A minibinder against a bacterial VapC family toxin

The surface covered by the starting binder lay toward the C-terminal end of the target, a VapC family toxin from a bacterial type II toxin-antitoxin system. There, helices and loops presented aromatic and small nonpolar side chains, bordered by lysines and an aspartate. All structures and outcomes here were computed, so every change in binding is a prediction and not a measurement.

Target sequence: MNYLIDTDVLIDWLRGKKTVLRFFQETKGVLYYSSITRKELLVGCNNISEKERILNLLRTMRIVRVDPVIALKASEFLNKYPNNPLYKSDSLIAATACVKKCFL

Starting binder, 63 residues: QRYSFAYVYEMALKNPDFRRELLRAKSFADFERLLRKYGIPASRMLRLAAMVIHERLEEEEEQ

Helix 4 of the binder ran along this surface, from the target's D90, past F77, Y81, A94 and C98, to K73 and K80. Binder helix 3 rested on the target's Y81 and the loop after it, while the binder's N-terminal segment lay against the target's F103 and L104. Each variant was compared with the best design so far.

The first edit was M45->I in binder helix 4, where methionine only grazed the target's D6. The predicted effect was about neutral, and the starting design stayed. Isoleucine also just brushed D6, probably because neither nonpolar side chain had much to offer a carboxylate.

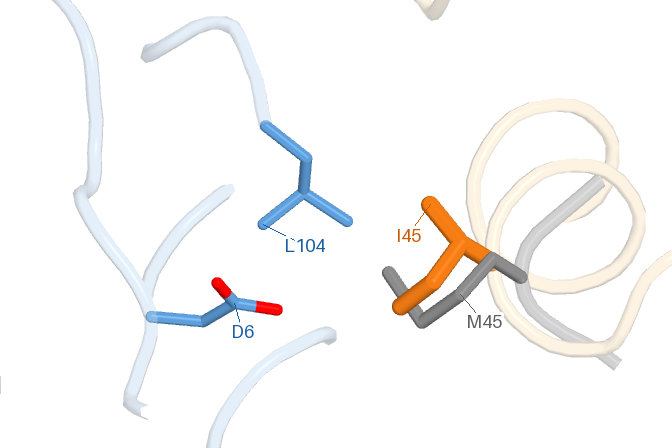
M45->I near the target's D6 and L104, with the old side chain in gray, the new one in orange and target residues in blue. Throughout, dashed lines are the polar contacts of just the one model drawn; only those that persist from model to model count as bonds in the text.

V52->A shortened a helix 4 side chain that sat against the target's A94 and C98. The variant scored below the starting design and was dropped. It could not be placed reliably on the target, so its contacts were unknown. Valine's extra methyl groups may have been needed to reach such small target side chains.

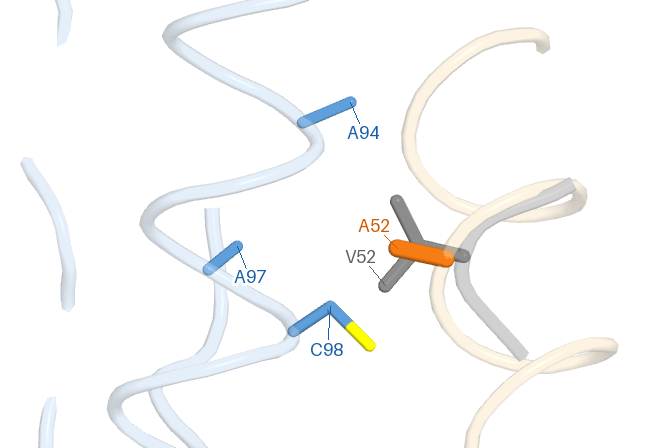
V52->A with the target's A94, A97 and C98.

In binder helix 1, Y9->H replaced a tyrosine that leaned on the target's F103. Predicted binding was essentially unchanged, and the edit was not kept. Histidine hardly reached F103, which suggested that the tyrosine's contact had contributed little, although contacts also shifted along helix 4.

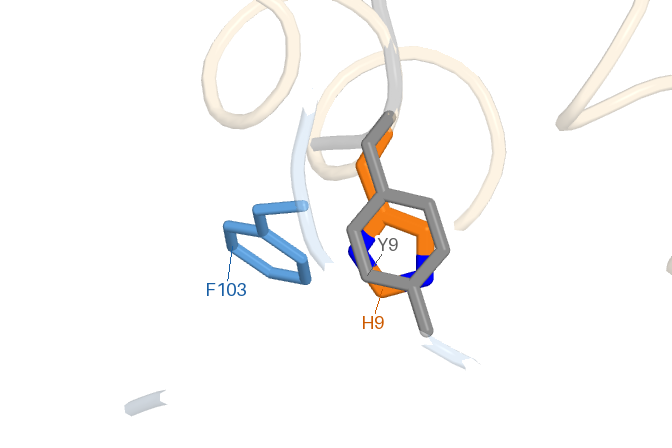
Y9->H beside the target's F103.

M45->R returned to the methionine at the fringe of the target's D6. The modelled interface improved, and this became the best design so far. Arginine formed a salt bridge with D6 and a hydrogen bond to the backbone of the target's L104. Its long, positively charged side chain apparently used polar partners that methionine and isoleucine could not.

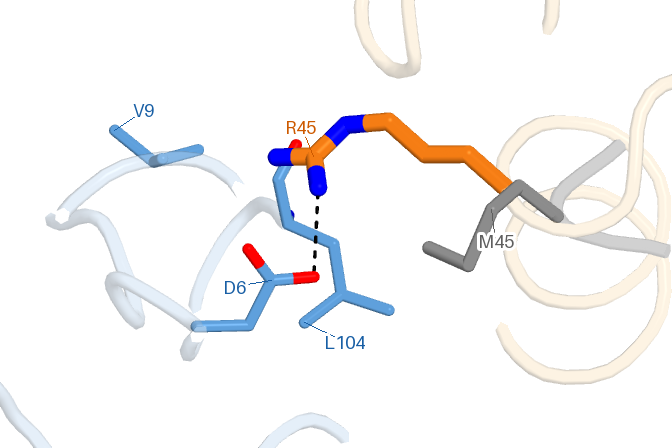
M45->R with the target's D6, V9 and L104.

M51->R made the same substitution further along helix 4, at a methionine nestled against the target's F77 and Y81. This variant was predicted to bind far more weakly and was discarded. No dependable model of the complex emerged. A likely explanation was the cost of burying a charge where a flexible nonpolar chain had fitted against aromatic rings.

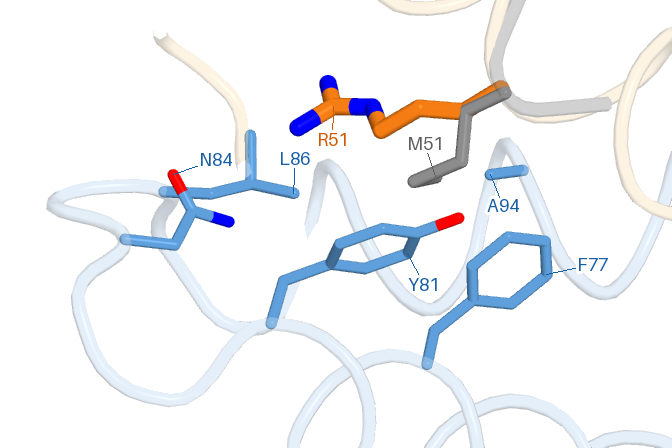
M51->R with the target's F77, Y81, N84, L86 and A94.

Next came E55->F in helix 4. The glutamate formed salt bridges with the target's K73 and K80 and lay against F77 and C98, though it was also near the like charge of E76. The predicted effect was negative, so glutamate stayed. The variant's position on the target was uncertain, but a bulky ring unable to pair with lysine was plausibly a poor match for this partly charged site.

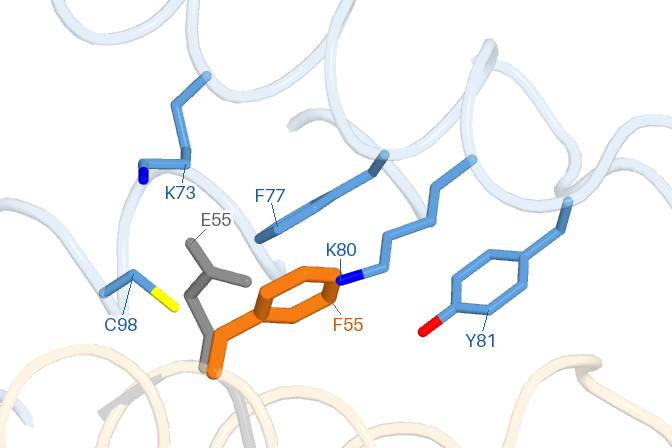
E55->F with the target's K73, F77, K80, Y81 and C98.

One variant combined K26->R, F28->E and L48->K. The binder's K26, in a loop, skimmed the target's K80 and Y81; F28, in helix 3, rested on the target's P85 and L86; and L48, in helix 4, lay against the target's D90. Together the edits were predicted to diminish binding, and none was kept. R26 remained peripheral, and E28 gave up the loop packing and only grazed Y81. K48 formed salt bridges with the target's D6 and D90, while the binder's R45 lost its own to D6. Lost nonpolar contact and competition for an aspartate were both possible causes, but no edit could be singled out.

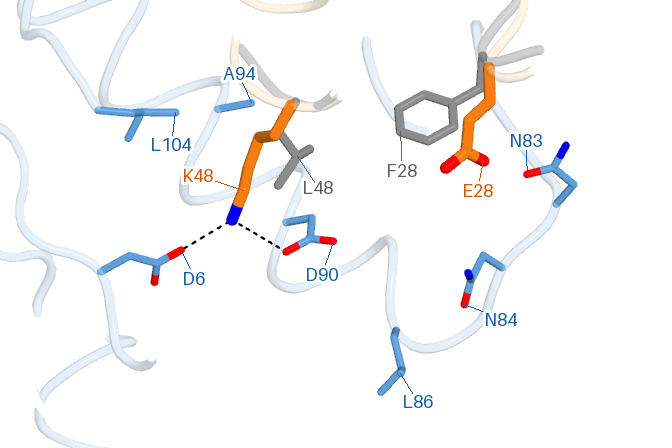
L48->K and F28->E with the target's D6, N84, L86, D90, A94 and L104.

L48->M changed only the leucine lying against the target's D90. It scored above the best design so far and took its place. Methionine kept that contact and extended to the target's I93 and A94, suggesting that an unbranched chain followed the surface better. Elsewhere, the binder's F28 settled against the target's Y81, and E55 gained a hydrogen bond to Y81 while losing its salt bridge with K73.

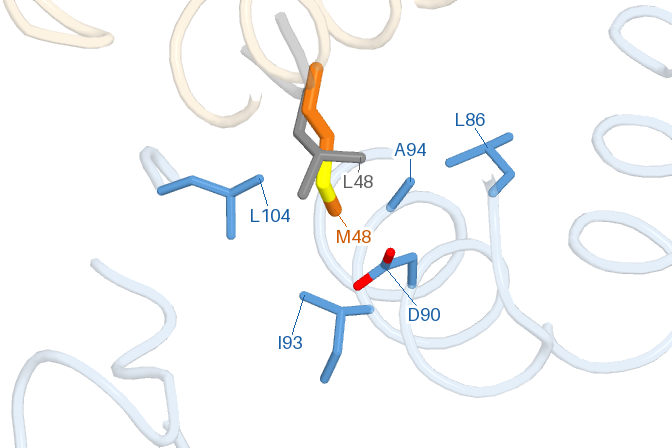
L48->M with the target's L86, D90, I93, A94 and L104.

F28->Y added a hydroxyl to the helix 3 ring that now contacted the target's Y81, N84 and L86. The modelled interface deteriorated, and phenylalanine was retained. Tyrosine held on to N84 alone. The hydroxyl may have kept the ring from seating against Y81 and L86.

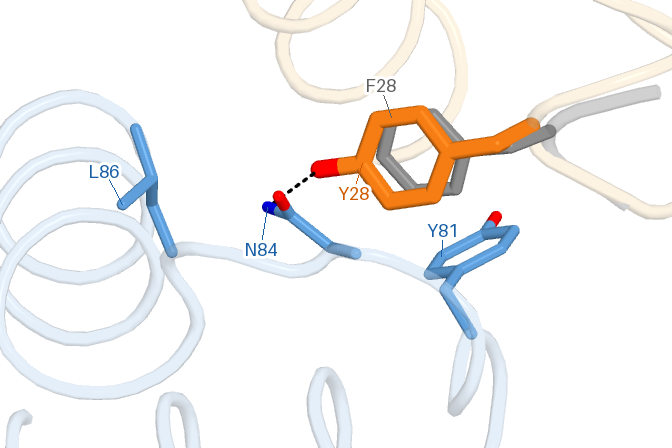
F28->Y with the target's Y81, N84 and L86.

M48->F put a ring in place of the methionine spanning the target's D90, I93 and A94. Binding was predicted to weaken, so the edit was set aside. Phenylalanine kept D90 and A94 but exchanged I93 for L104. The binder's M51 also lost contact with the target's F77, and V52 with C98, as though the rigid ring had nudged helix 4 out of place.

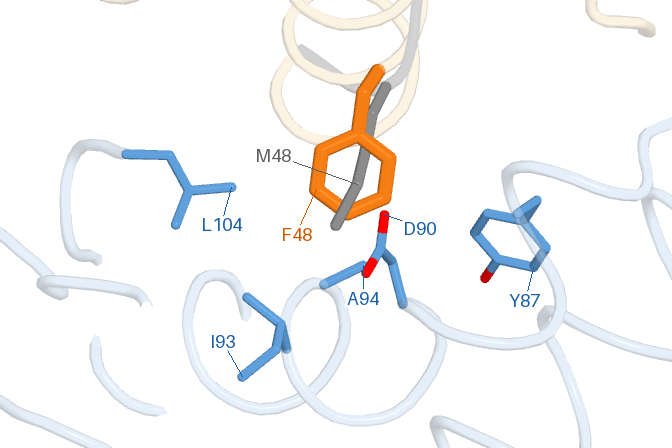
M48->F with the target's Y87, D90, I93, A94 and L104.

R45->E reversed the charge of the binder residue paired with the target's D6. The variant scored far below the best design so far and was rejected. It had no trustworthy docked structure, but repulsion from D6 fitted the whole series at this position: in the predictions, positive charge helped, the nonpolar residues were about equivalent, and negative charge hurt.

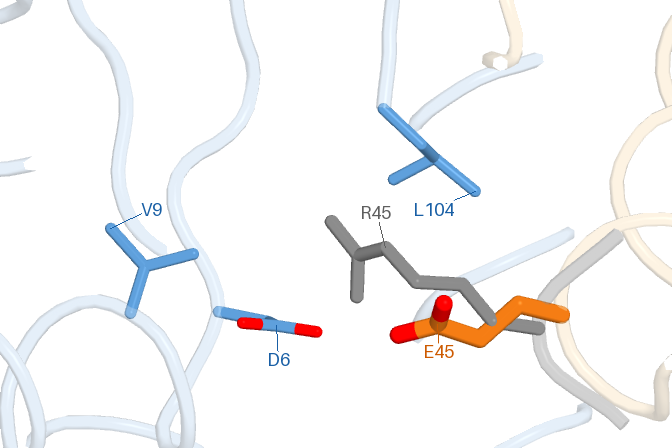
R45->E with the target's D6, V9 and L104.

Y9->P revisited the helix 1 tyrosine resting on the target's F103. This edit was predicted to boost binding and was carried forward. Proline touched both F103 and the target's M1, and the surrounding segment shifted. The binder's F5 and A6 left F103, F5 met the target's V9 and F23, and the binder's L13 reached M1. Since histidine had made little difference, the gain probably came from proline's small size or backbone constraint letting this segment settle on a different nonpolar patch.

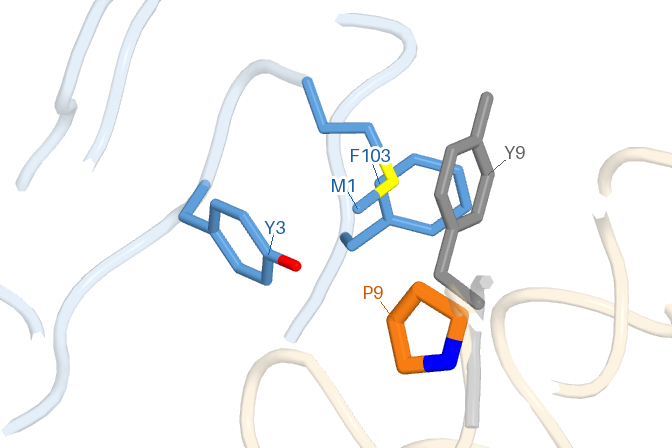
Y9->P with the target's M1, Y3 and F103, the earlier binder superposed on the variant.

R2->M altered a residue in the binder's N-terminal loop that had no persistent contact with the target. The variant scored about level with the best design so far, and arginine stayed. Methionine found no lasting partner either, so the chemistry here seemed to matter little.

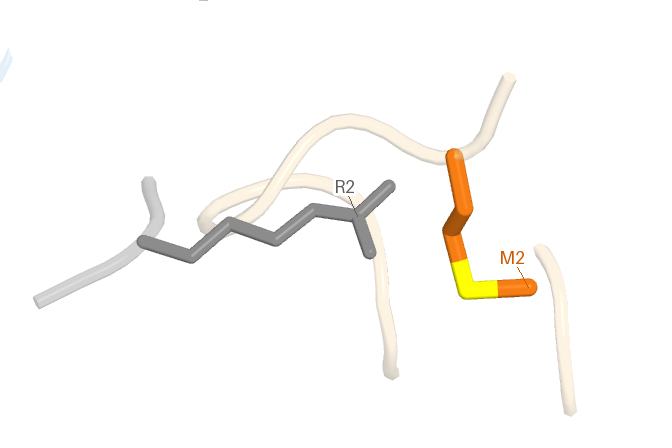
R2->M, with the earlier binder superposed on the variant and no target residue near enough to be drawn.

F5->I, I53->V and E58->R were made together. The binder's F5, in the N-terminal loop, lay against the target's Y3, V9 and F23, with a backbone hydrogen bond to Y3. In helix 4, I53 touched the target's F103 and E58 formed a salt bridge with K80. The variant was predicted to bind more tightly, and all three edits were adopted. I5 kept the same packing partners without the hydrogen bond, V53 still touched F103, and R58 placed a positive charge near K80. The binder's A6 gained contact with the target's F23, and M51 with A94. Closer nonpolar packing may have outweighed the polar losses, but the contacts did not clearly explain the result or credit any one edit.

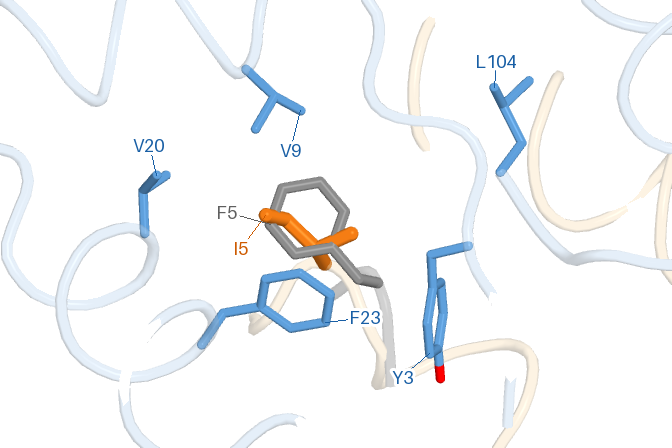
F5->I with the target's Y3, V9, V20, F23 and L104.

Another variant carried E10->T, S27->V and R56->Y. The binder's E10, in helix 1, and S27, in a loop, only brushed the target's M1 and Y81, respectively. R56, in helix 4, stretched along the target's K101, C102 and F103 and hydrogen-bonded to the backbone of K101. The predicted effect was strongly negative, and the set was discarded. The complex could not be modelled with confidence. Losing R56 was the most plausible cause, given how much it had touched, but that edit was never tested alone.

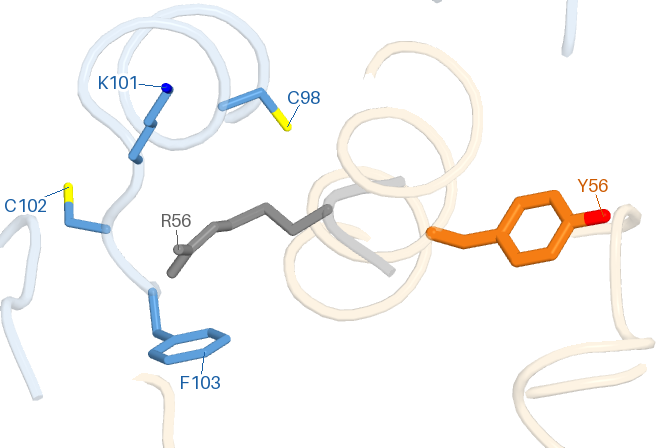
R56->Y with the target's C98, K101, C102 and F103, the variant superposed on the earlier design.

F28->N, E55->A and E59->Q were also combined. The binder's F28 rested on the target's Y81 and L86. E55 lay against the target's F77, paired with K80 and hydrogen-bonded to Y81, while E59, also in helix 4, paired with K73. The modelled interface deteriorated sharply, and these edits were not kept. N28 contacted only the target's N84, A55 retained just F77, and Q59 barely reached K73 and C98. Aromatic packing and salt bridges had disappeared together, so their shares of the loss could not be separated.

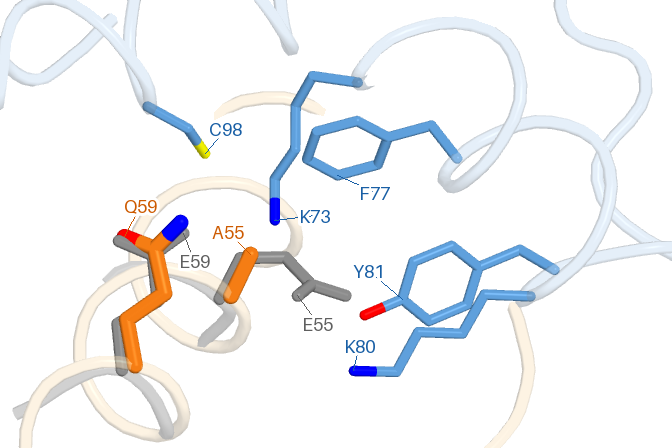
E55->A and E59->Q with the target's K73, F77, K80, Y81 and C98.

The best design overall carried F5->I, Y9->P, M45->R, L48->M, I53->V and E58->R. It scored far above the starting design in predicted binding, and its interface was modelled with confidence.

Final binder: QRYSIAYVPEMALKNPDFRRELLRAKSFADFERLLRKYGIPASRRLRMAAMVVHERLREEEEQ

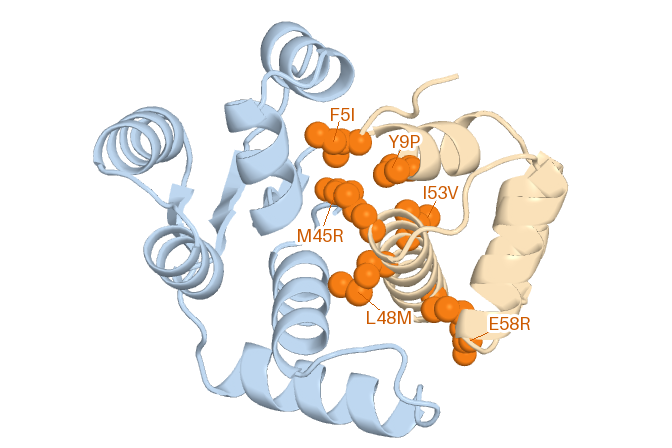
The whole final complex, with the target in pale blue, the binder in pale orange and the side chains that differ from the start as orange spheres.

For this target, the predictions favored a nonpolar face on binder helix 4: flexible methionine at 48 beside the target's D90, methionine at 51 against F77 and Y81, and valine at 52 over A94. Phenylalanine at binder position 28 covered the target's Y81 and L86. Proline at 9 was favored beside the target's F103, with a nonpolar residue at 5 on the patch formed by Y3, V9 and F23.

Around this core, the predictions favored arginine at binder position 45 for the target's D6 and glutamate at 55 for K80 and Y81. The binder's R44 paired with the target's D90, E59 paired with K73, and R56 followed the target's C-terminal loop, although none was tested alone. The predictions argued against negative charge at binder position 45, arginine at 51, phenylalanine at 48 or 55, shrinking 52 to alanine, and even an added hydroxyl at 28.